The target is the GTP-dependent dephospho-CoA kinase from Thermoprotei.

Target sequence: MREPVGILIEGEDFYEVARKVSSIIREDRSWCVGDLVVKTLIDIGFVPDVAIIDGKTLREKEIDIKPIEHIYRSYGEIFKIKNPSGHINLEIIDLIKKIVEIKRKTLILVDGEEDLLSLPVIAYAPDNEYVIYGLPGRGVIVIKINSFIREKVFKILEQMIPIAYDS

Starting nanobody, numbered sequentially along the chain: QVQLQESGGGLVQPGGSLRLSCAASGSTSGIVGMGWYRQVPGKERELVATIFSGGHTNFADSARGRFTISRGNAKNTVYLQMNNLKPEDTAVYYCWSLKMDVNLTETWGQGTQVTVSS

Structure prediction before any mutation:
Amino acid sequence: MREPVGILIEGEDFYEVARKVSSIIREDRSWCVGDLVVKTLIDIGFVPDVAIIDGKTLREKEIDIKPIEHIYRSYGEIFKIKNPSGHINLEIIDLIKKIVEIKRKTLILVDGEEDLLSLPVIAYAPDNEYVIYGLPGRGVIVIKINSFIREKVFKILEQMIPIAYDS
Amino acid sequence: QVQLQESGGGLVQPGGSLRLSCAASGSTSGIVGMGWYRQVPGKERELVATIFSGGHTNFADSARGRFTISRGNAKNTVYLQMNNLKPEDTAVYYCWSLKMDVNLTETWGQGTQVTVSS
């Protein structure tokens, strides 16, 4: 049985977890999904190449999102998309493909749900780039994209995407 | 690990209804989707219906309009309401879950038999 290439980084100190994450990624392009993971990485001085957040968790914790927006506006691009609960659609996929071609730091602000967006990122971002997201109650997952996990994700997405286009 | 416990299968006449239930237990944090597949002996397992953490649902064409899928209040239980059942719906129905851990782990139940026969 082949093990996927992802790792789980656990710890009670979010900043120590973030430091471990940043040391694994080094200079490879990174896609970070989730409010708290993005915020924590930025707090320790690591700006993800692509950040995907919806702002809900930060608002619940009374943390201002504007400093994150300012960083990405200064370095590169900000995109806003709507993702009604649980939908994975062509607009999201097309945006990911566009971002693959952009060589600047990018922030995606999601109006809706962002927690499934790691799937289309794994499917459409290049091999050897990193995807980072939280596993609730456990820690942070770091995946180096490869053909094995991409194929697995494509099969999952095929079960989701066709219905979104017909409704 | 995630364990899935199915219930609700059985024998029903054409046009009847059944409600399948599946409860997830164990390491359920990180489950982003749950649902139902079915398998007729000698054929590949096929999608029936899925529901994801944001509420998005997906249905096979054969199930659309007759089946509904929902989650319980605690979100670790999924229900498949099957109405207007036909002999073609006879199969073993498997609960499925997707956890976005390092393996993108899919978990399958043991299956519950649904038989639609006059």

All structures and outcomes here were computed by a model, and no binding was measured.

The first trial made Asp101Ile + Leu104Ala in CDR3, and predicted affinity was far lower than for the starting nanobody, which remained the template, or best design so far. Leu104 had rested against target Ile149 and Lys152, with a backbone hydrogen bond to the latter, while Asp101 only grazed target Tyr133, Leu135 and Ile141. The model could not place the variant reliably. Shrinking a leucine to alanine may have removed useful nonpolar surface, but either substitution could have been responsible.

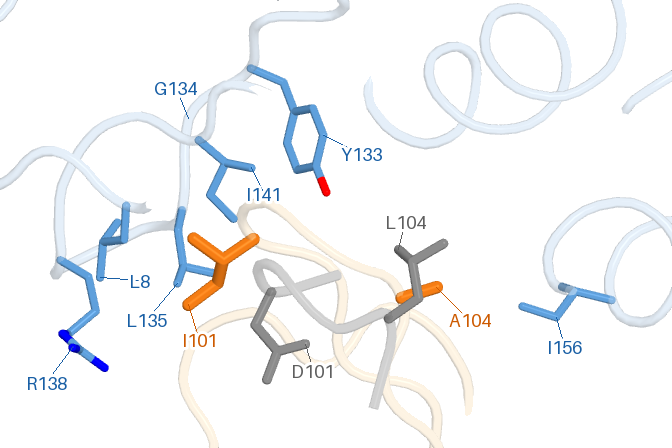
Asp101Ile + Leu104Ala overlaid on the template's pose near target Tyr133, Leu135 and Ile156, with old side chains in gray, new ones in orange and target residues in blue. In every panel, a dashed line is a polar contact in that particular model; some don't hold up in repeat predictions, and the text doesn't count them.

Gly55Ser, in CDR2, left predicted affinity about the same, and the template was kept. The glycine had only brushed target Ser85, and the serine found no lasting partner, as might be expected at the rim of an interface.

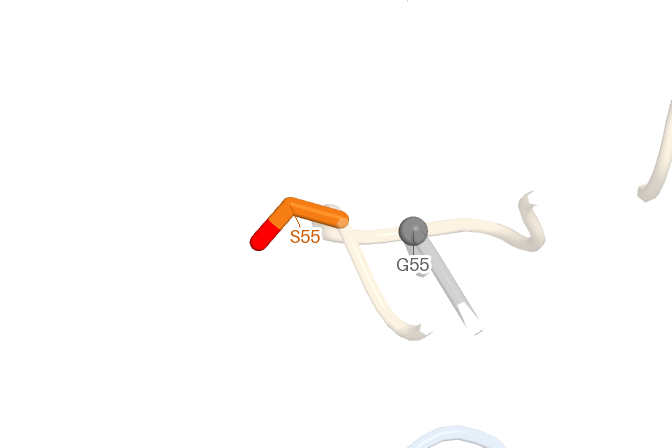
Gly55Ser, with no target residue near enough to be drawn.

Phe52Thr + Val102Ala gave a better predicted binder and became the template. In CDR2, Phe52 had lain against target Leu116 and Met160, whereas threonine met Met160 and Ile161. In CDR3, alanine kept the valine's contacts with target Gly6 and Ile7 but no longer reached Leu8. Elsewhere, binder Asn58 gained target Pro162 and binder Leu98 gained target Met160, although binder Ser53 lost its hydrogen bond to target Asp115. Smaller side chains may have let their neighbors settle closer.

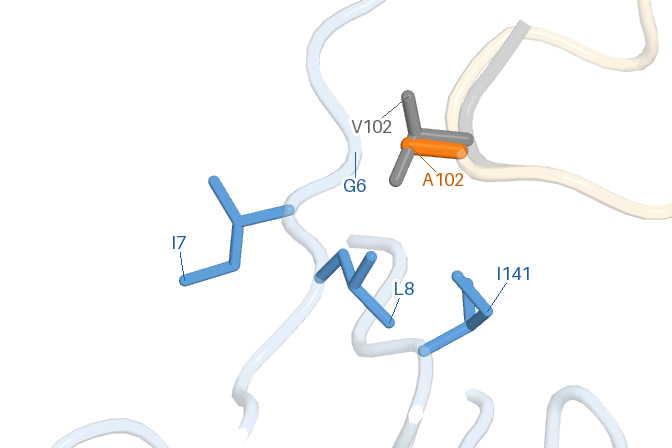
Val102Ala beside target Gly6, Ile7, Leu8 and Ile141.

With Thr52Leu + Met100Trp, the nanobody was far less likely to bind, by the model, and the pair was dropped. Met100, in CDR3, had fitted against target Leu119 and Tyr133 and made a backbone hydrogen bond to the tyrosine. No dependable pose emerged for the variant. A rigid indole may be too bulky for a site occupied by flexible methionine, though the leucine replacing Thr52 beside target Met160 could also have contributed.

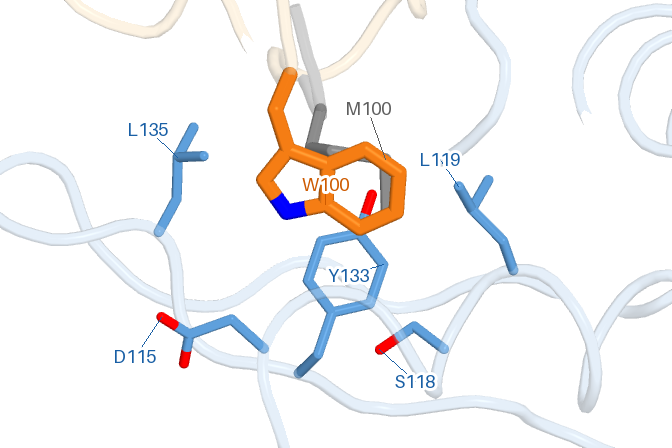
Met100Trp among target Asp115, Ser118, Leu119 and Tyr133.

Gly30Phe + Leu104Arg was predicted to destabilize the complex greatly, so the template stood. Gly30, in CDR1, had been in faint contact with target Leu135 and Pro136. The variant's position was too uncertain for new contacts to be read. Arginine would bring a positive charge to a largely nonpolar site beside target Lys152, a plausible penalty, but the added ring at position 30 was not tested separately.

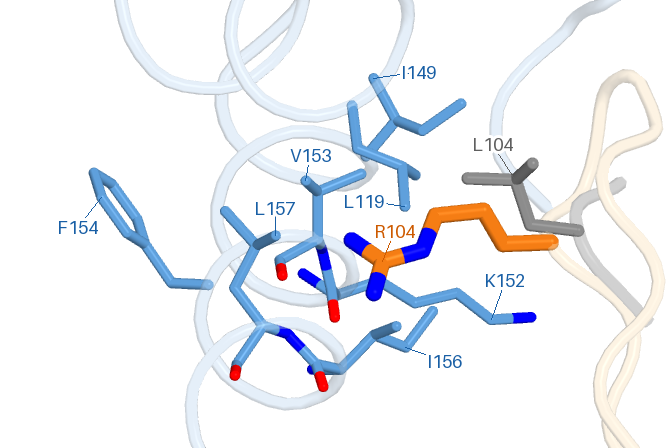
Leu104Arg overlaid on the template's pose near target Ile149, Lys152, Val153 and Ile156.

Gly30Leu + Leu104Ile was predicted to bind more weakly and was set aside. Leu30 reached target Leu135, while Ile104 kept target Ile149 and the backbone bond to Lys152, trading its nonpolar contact with that lysine for one with Ile143. However, binder Ser29 lost its hydrogen bond to the backbone of target Pro136. A side chain at position 30 may have displaced CDR1, or the branching of isoleucine close to the backbone may have suited position 104 poorly.

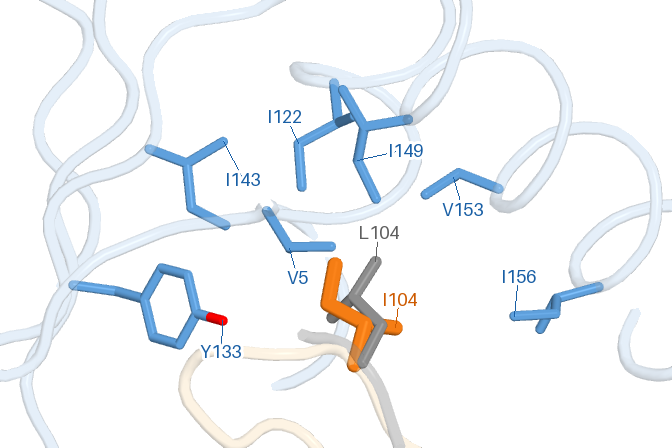
Leu104Ile among target Ile143, Ile149, Val153 and Ile156.

Met100Leu made no appreciable difference to predicted affinity, and methionine stayed. Leucine reproduced both the contacts with target Leu119 and Tyr133 and the backbone hydrogen bond. This site apparently accepted a medium-sized nonpolar side chain with or without sulfur.

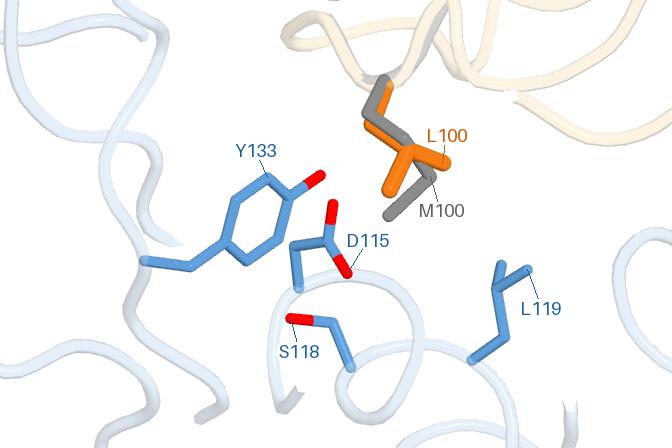
Met100Leu next to target Leu119 and Tyr133.

Predicted affinity was higher with His56Gly, which was carried forward into the template. The CDR2 histidine had leaned on target Gly86, whereas glycine only skimmed target Ser85, Gly86, His87 and Pro162. The contacts do not explain the gain, though it belongs to this substitution alone. Glycine may have relieved crowding or allowed the loop a more favorable turn.

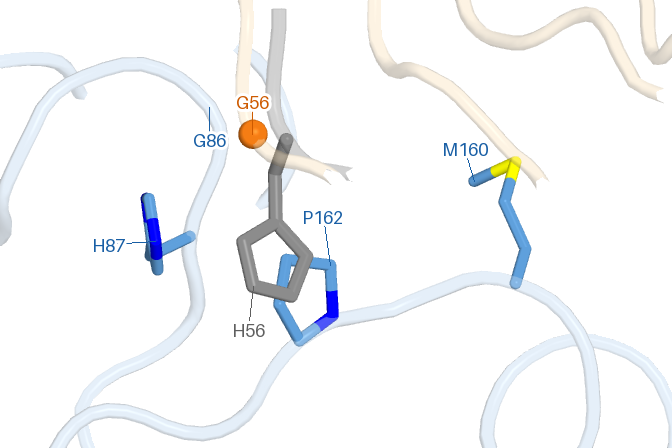
His56Gly near target Gly86, His87 and Pro162.

Gly55Ala + Leu104Arg produced a much poorer predicted binder and was discarded. Ala55 made no persistent contact where glycine had grazed target Gly86. Arg104 retained target Ile149 and the backbone bond to Lys152, but lost the leucine's nonpolar contact with that lysine, and nearby binder Ala102 let go of target Ile7. Since serine had been tolerated at position 55 in an earlier template, the charged arginine was the likelier cause.

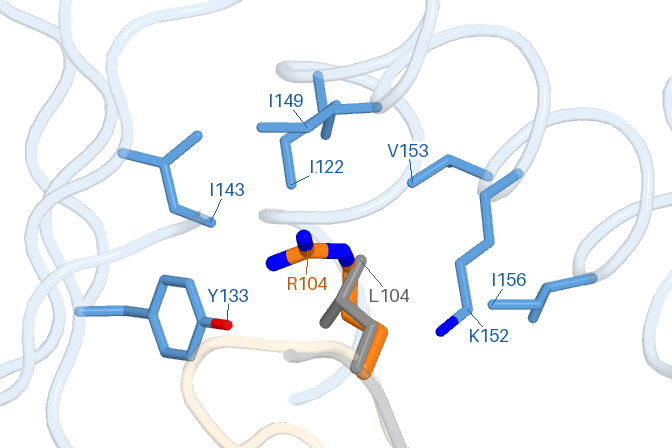
Leu104Arg among target Ile143, Ile149, Lys152 and Ile156.

Gly54Leu + Leu98Phe was predicted to bind more tightly and became the new template. In CDR2, Leu54 preserved the glycine's backbone hydrogen bond to target Ser85 and added contacts with Glu113 and Leu116. In CDR3, Phe98 kept target Ile156 and Met160 and extended to Leu119. Binder Leu104 exchanged target Ile149 for Val5 and Ile143, and binder Glu106 came against target Ile156. Both substitutions covered more nonpolar surface on the target's helices, which plausibly helped, although their shares cannot be separated.

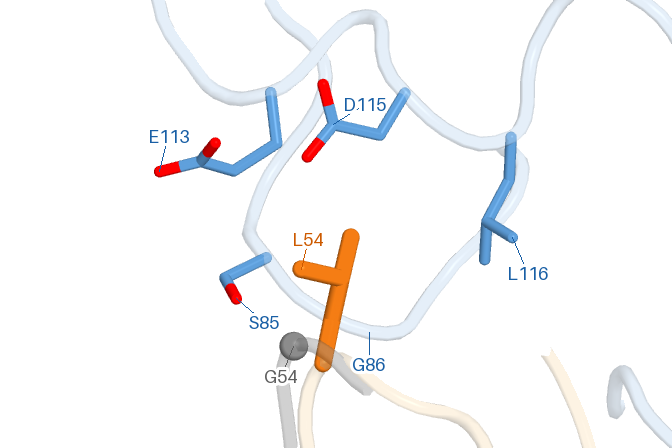
Gly54Leu beside target Ser85, Glu113 and Leu116.

Leu54Gly + Phe98Trp lowered predicted affinity and was not adopted. Glycine kept the backbone bond to target Ser85 but gave up Glu113 and Leu116. Tryptophan touched the same target residues as phenylalanine, so its larger ring found no new partner. Binder Leu104 also lost target Ile143, and binder Glu106 lost target Ile156, which could mean that the extra bulk shifted CDR3.

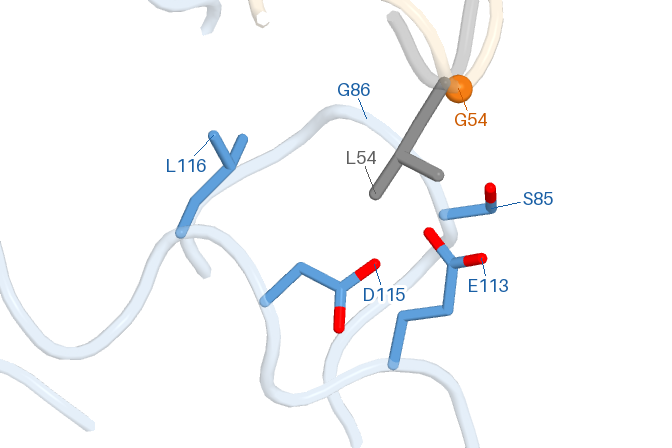
Leu54Gly near target Ser85, Glu113 and Leu116.

The model rated Phe98Leu + Ala102Leu far less likely to bind, leaving the template in place. Leu98 held only target Ile156, without Leu119 or Met160. Leu102 added target Leu8 and Ile141 but lacked the alanine's backbone-to-backbone hydrogen bond with Gly6. In CDR2, binder Thr50 lost its bond to the backbone of target Gln159, and binder Leu54 parted from target Leu116. Both the smaller residue at 98 and the larger one at 102 may have unsettled the fit.

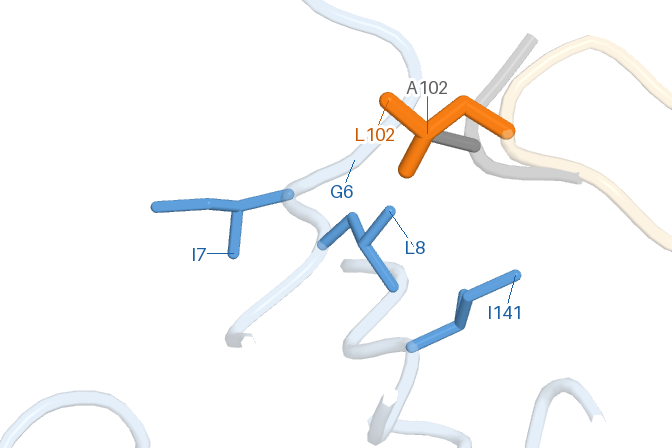
Ala102Leu against target Gly6, Ile7, Leu8 and Ile141.

For Val32Pro + Asn58Ile, predicted affinity was much lower, and neither was retained. Proline in CDR1 still touched target Leu116, as valine had. Ile58 in CDR2 lay along target Met160, Ile161 and Pro162, but had no side-chain amide to replace the asparagine's hydrogen bond to the backbone of Gln159. The bond from binder Leu54 to target Ser85 also disappeared. Nonpolar contact may have been a poor exchange for these bonds, or proline may have distorted its loop.

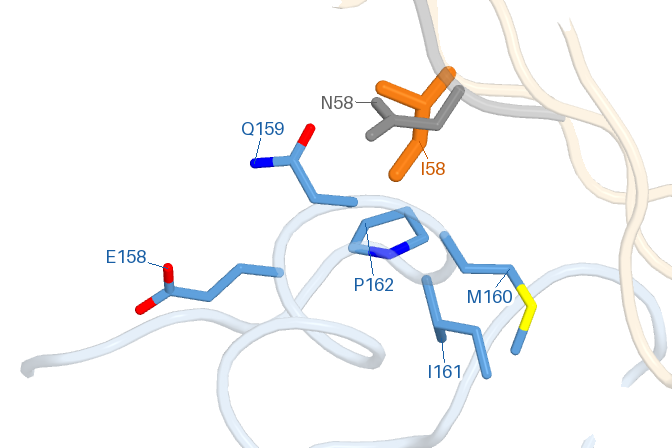
Asn58Ile alongside target Gln159, Met160, Ile161 and Pro162.

Gly33His + Thr52Ser was predicted to destabilize the complex severely and was rejected. Where the CDR1 glycine had scarcely reached target Met160, histidine pressed against Gly86, Leu116 and Met160. Ser52, lacking threonine's methyl group, left target Leu116 and Met160 and hydrogen-bonded to Glu113. Binder Thr50 and Leu54 lost their bonds to target Gln159 and Ser85, respectively. The histidine may have wedged into space that CDR2 needed in order to sit closely.

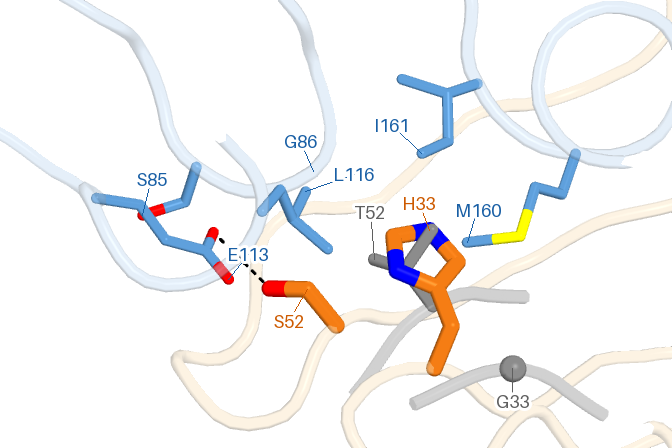
Gly33His + Thr52Ser around target Gly86, Glu113, Leu116 and Met160.

Ala102Ile gave a poorer predicted binder, so alanine remained. Isoleucine kept the existing contacts, added target Pro4, Leu8 and Ile141, and formed a further backbone bond with Val5. Meanwhile, binder Leu104 lost target Ile143. This single substitution showed that more contacts need not improve a prediction. Together with the valine and leucine variants, it suggested that a small residue here lets the rest of CDR3 fit better.

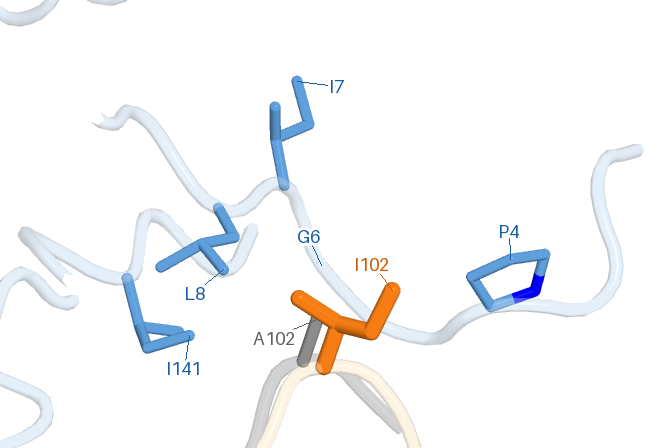
Ala102Ile beside target Pro4, Gly6, Ile7, Leu8 and Ile141.

Phe98Tyr + Leu104Ile was predicted to bind far more weakly, and the template was unchanged. Tyrosine met the same target residues as phenylalanine, but its hydroxyl gained no hydrogen bond with the target in these nonpolar surroundings. Ile104 touched target Ile143 and Ile149 while losing Val5 and Lys152, including the backbone bond. Binder Val32, Thr50 and Leu54 lost interactions too. Even these conservative substitutions together seemed to disturb the fit across the CDRs.

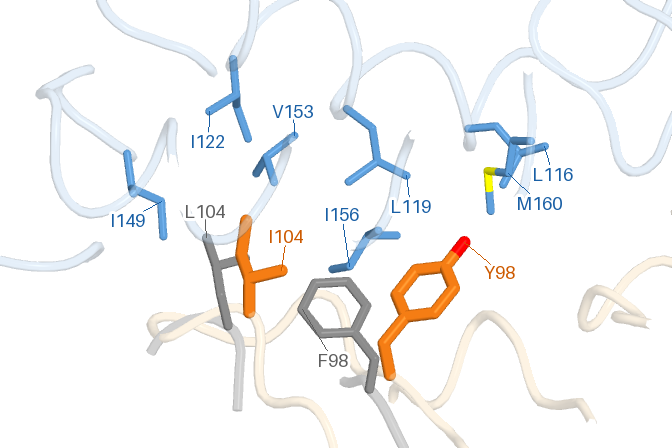
Phe98Tyr + Leu104Ile among target Leu119, Ile149, Ile156 and Met160.

Predicted affinity was lower for Thr52Glu + Leu104Phe, which was not carried forward. Glutamate kept the contacts that threonine made in this template, target Leu116 and Met160, and bonded to the backbone of Gly86. Phe104 kept the leucine's partners and added target Leu119, Ile122 and Val153. However, binder Phe98 lost target Leu119, and binder Ala102 lost its close fit against target Gly6. The new ring may have competed with Phe98 for room, and partly burying a carboxylate may also have been costly.

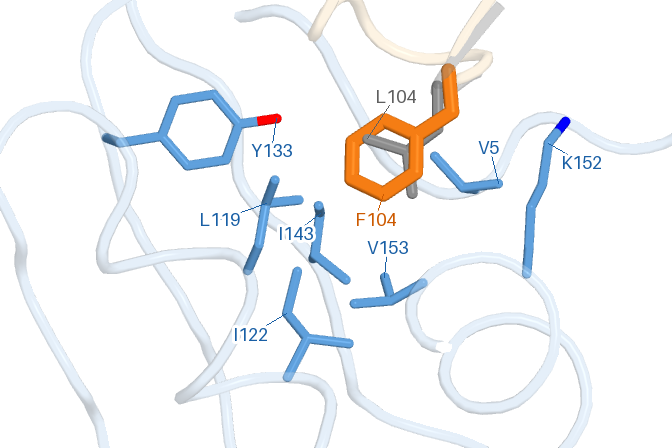
Leu104Phe surrounded by target Val5, Leu119, Ile122, Ile143 and Val153.

Leu54Asp + Thr57Val left the predicted stability of the complex essentially unchanged, and the template was retained. Aspartate gave up the leucine's interactions, instead resting against target Ser85 and hydrogen-bonding to the backbone of Gly86. Val57 had no regular partner where threonine had brushed target Pro162. The polar contact may have offset the lost nonpolar ones, which suggested that position 54 did not strictly need leucine.

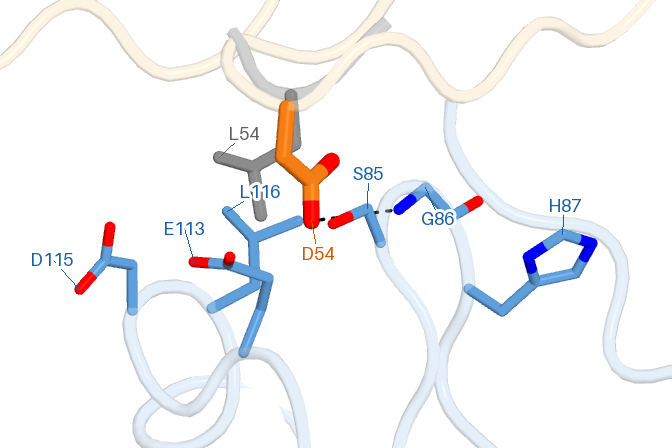
Leu54Asp near target Ser85, Gly86, Glu113 and Leu116.

The best design overall was the template established in the tenth trial, carrying Phe52Thr + Gly54Leu + His56Gly + Leu98Phe + Val102Ala. It was a far better predicted binder than the starting nanobody, with a confidently modelled interface.

Final sequence: QVQLQESGGGLVQPGGSLRLSCAASGSTSGIVGMGWYRQVPGKERELVATITSLGGTNFADSARGRFTISRGNAKNTVYLQMNNLKPEDTAVYYCWSFKMDANLTETWGQGTQVTVSS

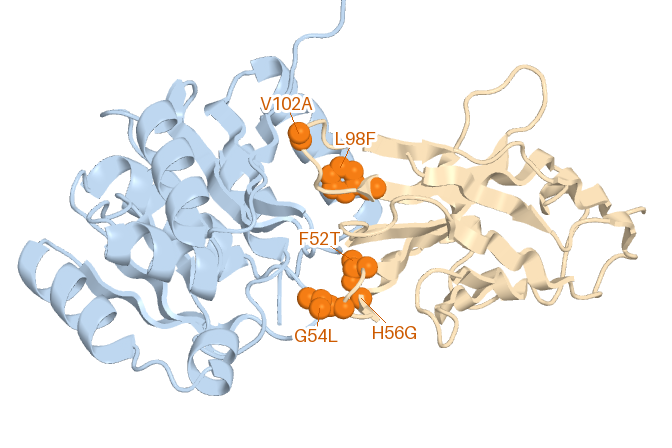
The whole final complex, with the target in pale blue, the binder in pale orange and side chains that differ from the start as orange spheres.

For this target, the predictions favor a CDR3 with well-sized nonpolar side chains. They point to phenylalanine at 98 against target Leu119, Ile156 and Met160, methionine or leucine at 100 against target Leu119 and Tyr133, and leucine at 104 against target Val5, Ile143 and Lys152. Position 102 appears best kept small beside target Gly6 and Ile7. Backbone hydrogen bonds from binder positions 100, 102 and 104 to target Tyr133, Gly6 and Lys152 hold this loop in the model.

In CDR2, the predictions favor threonine at 52 against target Leu116 and Met160, glycine at 56, and either leucine or aspartate at 54 near target Ser85. They also support keeping binder Tyr37 in the framework, together with Thr50 and Asn58, as hydrogen-bond partners of target Gln159. In CDR1, Ser29 bonds to target Pro136 and Val32 covers target Leu116.

The predictions argue against larger side chains at 102 and, less directly, against bulk at 30 or 33, tryptophan at 98 or 100, tyrosine at 98, loss of Asn58, and replacement of Leu104, especially by arginine. Those less direct warnings rest on paired substitutions, so the individual culprits remain uncertain. Throughout, the model tended to disfavor new contacts that came at the expense of a neighbor's fit or an existing hydrogen bond.